Ranking antibody variants against a putative pterin-4-alpha-carbinolamine dehydratase

How can an antibody grip a surface crowded with carboxylates, which give up their water reluctantly? This site on a putative bacterial pterin-4-alpha-carbinolamine dehydratase poses that problem, mixing aspartates with exposed backbone and a few hydrophobic side chains. All structures and binding outcomes described here are computed predictions, not measurements.

Target sequence: MMITEEEATTMTEPSNAESDDQPQNEGLTDDEVRAALGRLPGWQLRDGALRRRFEFADFAEAFAFMSRVAPLAEAANHHPDWSNSYNVVTVDLISHDAGTLTMRDTDLAAAIQRVA

Starting antibody Fv: VH: EVQLLESGGGLVQPGGSLRLSCAASGFDFDDFLMSWVRQAPGKGLEWVSSIRSSTGRTYYADSVKGRFTISRDNSKNTLYLQMNSLRAEDTAVYYCARIAFIFSSSNSSDDVWGQGTTVTVSS VL: QAVLTQPASLSASPGASASLTCTLRSGLSVGGFSIYWYQQKPGSPPQYLLRYYTDSHKQQGSGVPSRFSGSKDASANAGILLISGLQSEDEADYYCMIMHDRDEVFGGGTKLTVL

Residues are numbered sequentially along each chain, not by an antibody scheme. Each step compares a variant with the parent, the best design so far, which changes only where stated.

Step 1. Heavy-chain Phe103 rests against target Leu45, Gly48, Ala49 and Leu101. What does F103Y do to binding? Result: Nothing notable; predicted binding holds steady. The tyrosine meets target Val33 and Leu45, suggesting that this hydrophobic patch accepts either ring.

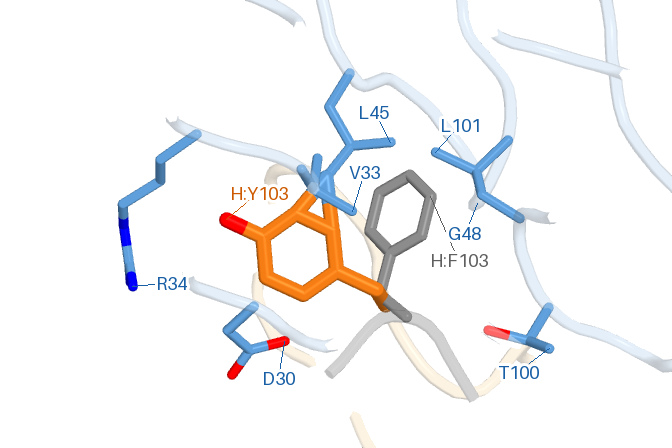
Heavy-chain F103Y, with the old side chain gray, the new one orange, and target residues including Val33, Leu45 and Leu101 blue. Here and below, any dashes link polar atoms that lie close in one sampled model; the description keeps to bonds found in a majority of the models.

Step 2. Heavy-chain Phe101 contacts target Gly48, Ile94, His96 and Gly99, while light-chain Arg102 touches target His96 and hydrogen-bonds to the target's His79 backbone. Is heavy-chain F101I with light-chain R102T likely to strengthen binding? Result: No, the pair is predicted to weaken it. The complex cannot be modelled reliably, so contacts offer no explanation.

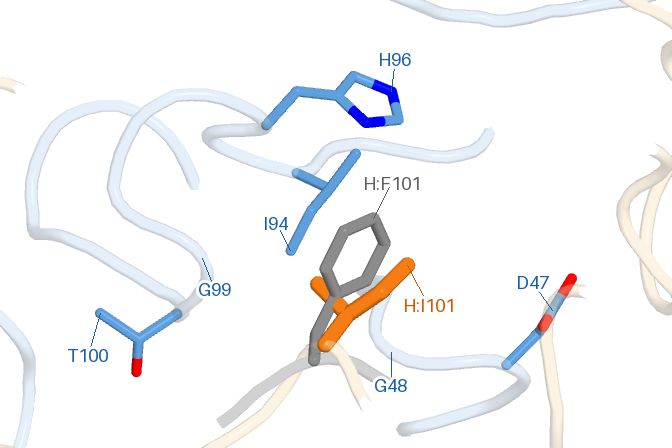
Heavy-chain F101I beside target Ile94, His96 and Gly99.

Step 3. Light-chain Tyr53 hydrogen-bonds to the target's Asn25 backbone and lies against its Ala98 and Thr100. Is the Y53F variant predicted to bind less well than the parent? Result: No, comparable binding is expected. Phenylalanine loses the hydrogen bond but touches target Glu26, Ala98 and Thr100, so the hydroxyl seems dispensable.

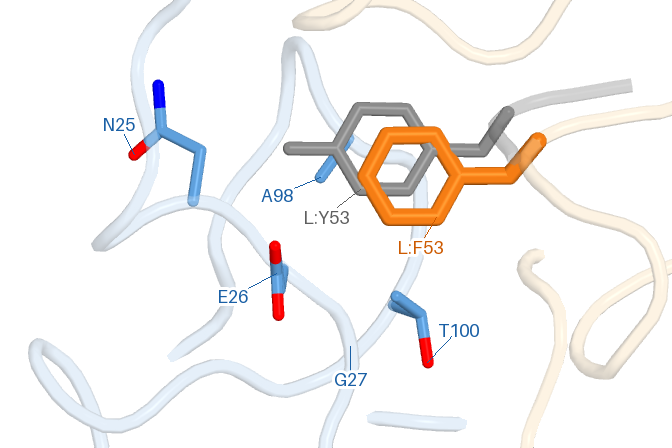
Light-chain Y53F with target Asn25, Glu26, Ala98 and Thr100.

Step 4. Heavy-chain Leu33 has no lasting target contact, and heavy-chain Arg57 only grazes target Asp81 and Trp82. How should L33Y with R57N rank against the parent? Result: Far above it in predicted binding, and both mutations are carried forward. Tyr33 hydrogen-bonds through its backbone to target Asp47, Asn57 remains marginal, and heavy-chain Ser54 gains a hydrogen bond to target Arg51. The loops may sit better, but neither mutation can be credited alone.

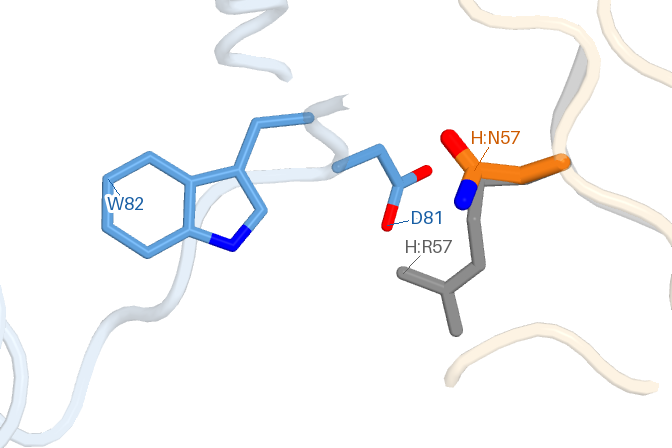
Heavy-chain R57N near target Asp81 and Trp82, with the old binder laid onto the new pose.

Step 5. Heavy-chain Phe103 now touches target Leu28, Leu45, Thr100 and Leu101, and light-chain Ser34 hydrogen-bonds to the target backbone at Asp97 and Ala98. Does heavy-chain F103I with light-chain S34T do anything to binding? Result: Yes, it weakens predicted binding. Threonine keeps those bonds, but isoleucine reaches only target Leu45. Reduced hydrophobic contact is a plausible cause, though it is not isolated.

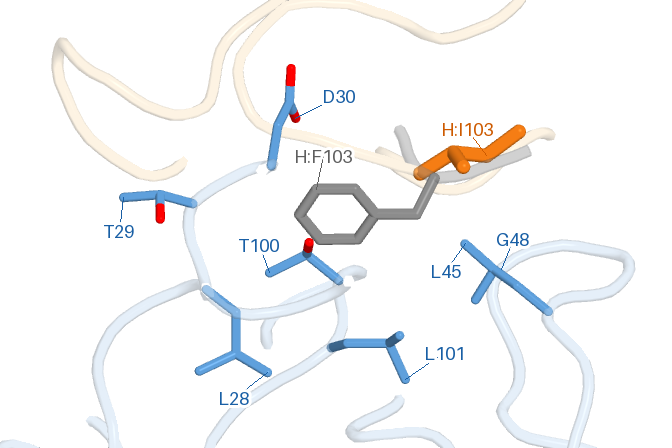
Heavy-chain F103I among target Leu28, Leu45, Thr100 and Leu101.

Step 6. Light-chain Phe33 leans on target Asp97, while light-chain His57 contacts target Gly27 and Leu28, hydrogen-bonding to the latter's backbone. What do F33M and H57Y do to binding? Result: They greatly weaken predicted binding. Both new residues keep these contacts, and Tyr57 adds a hydrogen bond to the target's Thr29 backbone, so the contacts leave the loss unexplained.

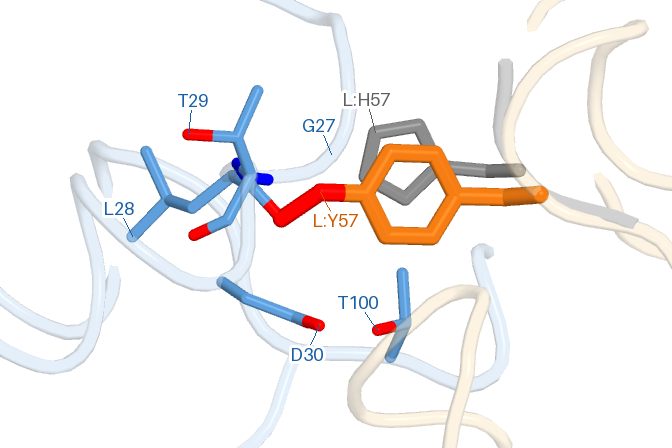
Light-chain H57Y beside target Gly27, Leu28 and Thr29.

Step 7. Heavy-chain Tyr59 hydrogen-bonds to target Asp81, and heavy-chain Ser105 just brushes target Leu45. Are Y59H and S105Y likely to strengthen binding? Result: No, the predicted effect is neutral. His59 loses steady contact, whereas Tyr105 spreads over target Asp30, Val33, Arg34, Leu37 and Leu45. A loss and a gain may cancel.

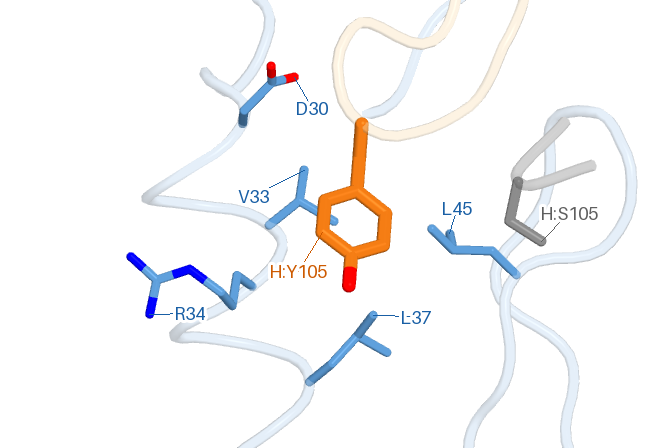
Heavy-chain S105Y with target Asp30, Val33, Arg34, Leu37 and Leu45, the old binder overlaid on the new pose.

Step 8. Heavy-chain Ile102 scarcely reaches target Gly99 and Thr100. Is the I102Y variant expected to bind less well than the parent? Result: No; better binding is predicted, and the mutation is kept. Tyr102 forms a backbone-to-backbone hydrogen bond with target Gly99. Elsewhere, heavy-chain Asp30 gains a salt bridge to target Arg46, and heavy-chain Asn57 bonds to the target's Trp82 backbone. Tyrosine may help by positioning its loop.

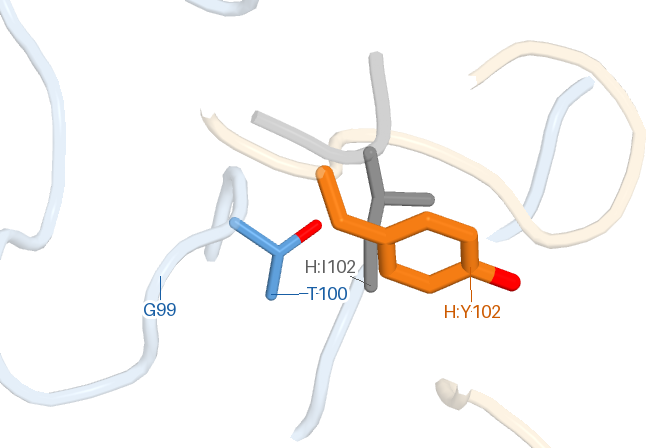
Heavy-chain I102Y beside target Gly99 and Thr100.

Step 9. Heavy-chain Phe101 covers target Ile94, His96 and Gly99, and light-chain Tyr53 still engages target Asn25, Ala98 and Thr100. How should heavy-chain F101M with light-chain Y53R rank against the parent? Result: Far below it in predicted binding. Both rings are gone, but no trustworthy structure emerges to show which change matters.

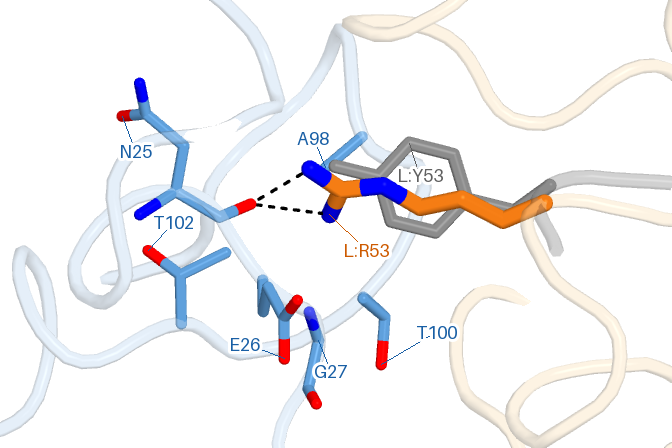
Light-chain Y53R with target Asn25, Ala98 and Thr100.

Step 10. Heavy-chain Phe101 retains those same neighbors in the parent. Does F101S alone do anything to binding? Result: Not really; it is predicted to be neutral. Serine touches only target Gly99, so the ring appears unnecessary. This casts suspicion on the light-chain mutations in steps 2 and 9, although isoleucine and methionine need not behave like serine.

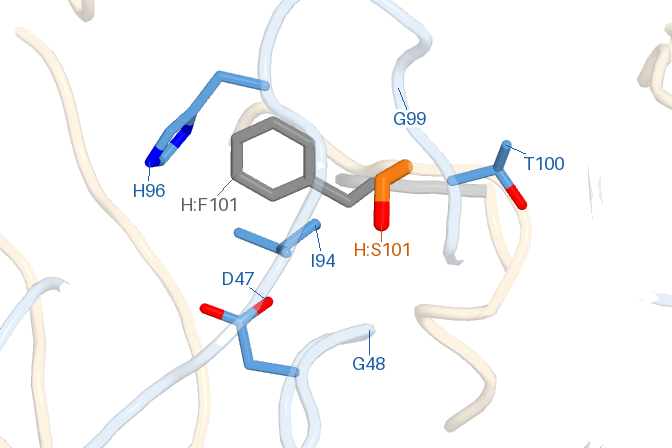
Heavy-chain F101S near target Ile94, His96 and Gly99.

Step 11. Light-chain Gly32 skims target Ala17, Asp20, Asp97 and Ala98. Light-chain Arg102 forms a salt bridge with target Asp81 and also engages target His79 and His96. What do G32E and R102Y do to binding? Result: They weaken predicted binding. Tyr102 keeps only the target His96 contact, and Glu32 sits loosely near target Asp97. Removing a positive charge while adding a negative one probably suits this acidic surface poorly.

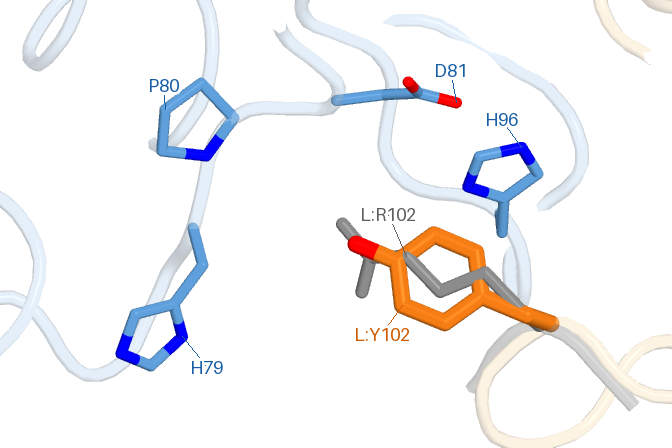
Light-chain R102Y with target His79, Asp81 and His96.

Step 12. Heavy-chain Ser106 hydrogen-bonds to target Asp30. Is S106T likely to strengthen binding? Result: No, little change is expected. Threonine makes the same bond, presumably because it also offers a hydroxyl.

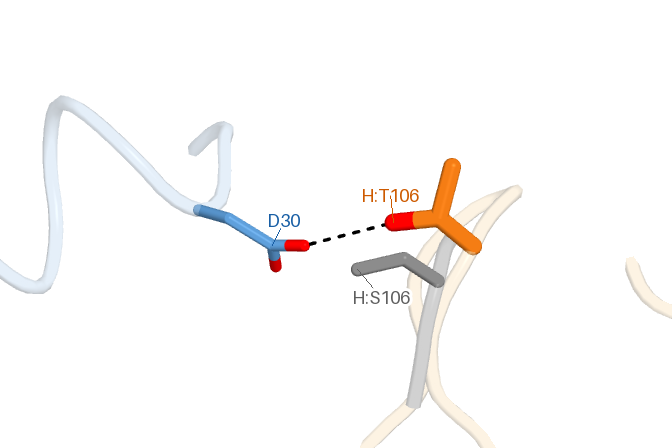
Heavy-chain S106T beside target Asp30.

Step 13. Heavy-chain Ser54 touches and hydrogen-bonds to target Arg51, and the light-chain Gly31 backbone bonds to target Asp20. Is the variant with heavy-chain S54G and light-chain G31R predicted to bind less well than the parent? Result: No; better binding is expected, and this variant becomes the parent. Arg31 forms a salt bridge with target Asp20, while Gly54 hardly meets target Arg51. The pose shifts: heavy-chain Ser53 gains hydrogen bonds to target Asp47 and Arg51, while heavy-chain salt bridges to target Arg46 and Asp81 are lost. The new charge pair, the repositioning or both could be responsible.

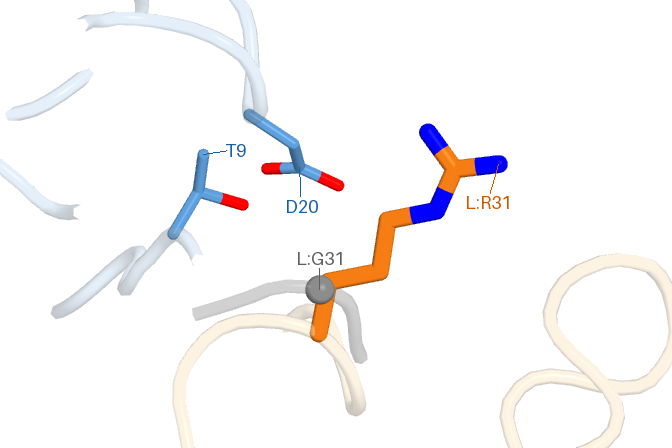
Light-chain G31R with target Thr9 and Asp20.

Step 14. Heavy-chain Asp31 hydrogen-bonds to the target's Asp47 backbone, and light-chain Ser56 has no consistent target partner. How should heavy-chain D31N with light-chain S56Q rank against the parent? Result: Far below it in predicted binding. Asn31 only grazes target Arg46 and Asp47, and Gln56 remains unengaged. The pose shifts, and heavy-chain Tyr102 loses its bond to target Gly99. The aspartate may anchor the arrangement, though the paired mutations leave this uncertain.

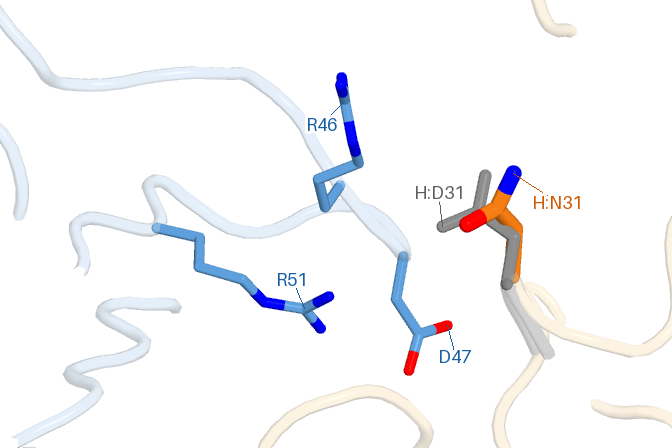
Heavy-chain D31N near target Arg46, Asp47 and Arg51.

The best design, from step 13, carries heavy-chain L33Y, S54G, R57N and I102Y plus light-chain G31R. Its predicted binding is far better than the start's, and its interface is modelled with confidence.

Final sequence: VH: EVQLLESGGGLVQPGGSLRLSCAASGFDFDDFYMSWVRQAPGKGLEWVSSIRSGTGNTYYADSVKGRFTISRDNSKNTLYLQMNSLRAEDTAVYYCARIAFYFSSSNSSDDVWGQGTTVTVSS VL: QAVLTQPASLSASPGASASLTCTLRSGLSVRGFSIYWYQQKPGSPPQYLLRYYTDSHKQQGSGVPSRFSGSKDASANAGILLISGLQSEDEADYYCMIMHDRDEVFGGGTKLTVL

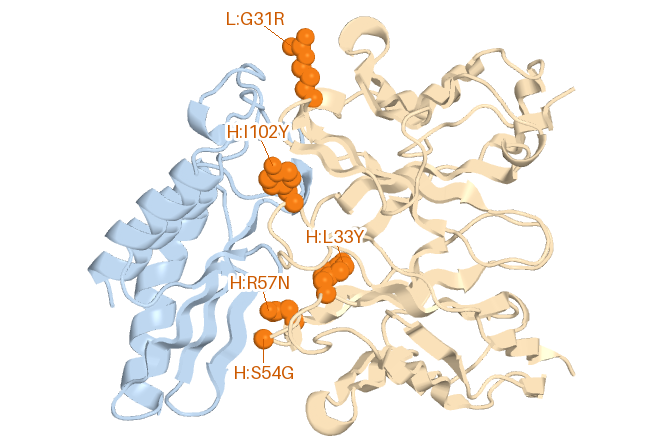
The final complex, with the target pale blue, the binder pale orange and side chains that differ from the start as orange spheres.

The predictions favor a binder that meets the target's aspartates with positive charges and hydrogen bonds: light-chain Arg31 at Asp20, light-chain Arg102 at Asp81, and heavy-chain Arg52, never varied, at Asp47 and Asp92. Charge must suit its location, since the favored heavy chain keeps Asp31 and replaces Arg57 with asparagine, alongside Tyr33. Heavy-chain Tyr102, at the target's Gly99 backbone, is favored in its own right. Either phenylalanine or tyrosine serves at heavy-chain 103, against target Leu45, and at light-chain 53, against target Ala98 and Thr100. Heavy-chain 101 tolerates serine, and 106 threonine.

On evidence from paired mutations only, the predictions disfavor removing the rings at heavy-chain 103 or light-chain 53, replacing light-chain Arg102, adding an acid at light-chain 32, neutralizing heavy-chain Asp31, and exchanging light-chain Phe33 and His57 for methionine and tyrosine.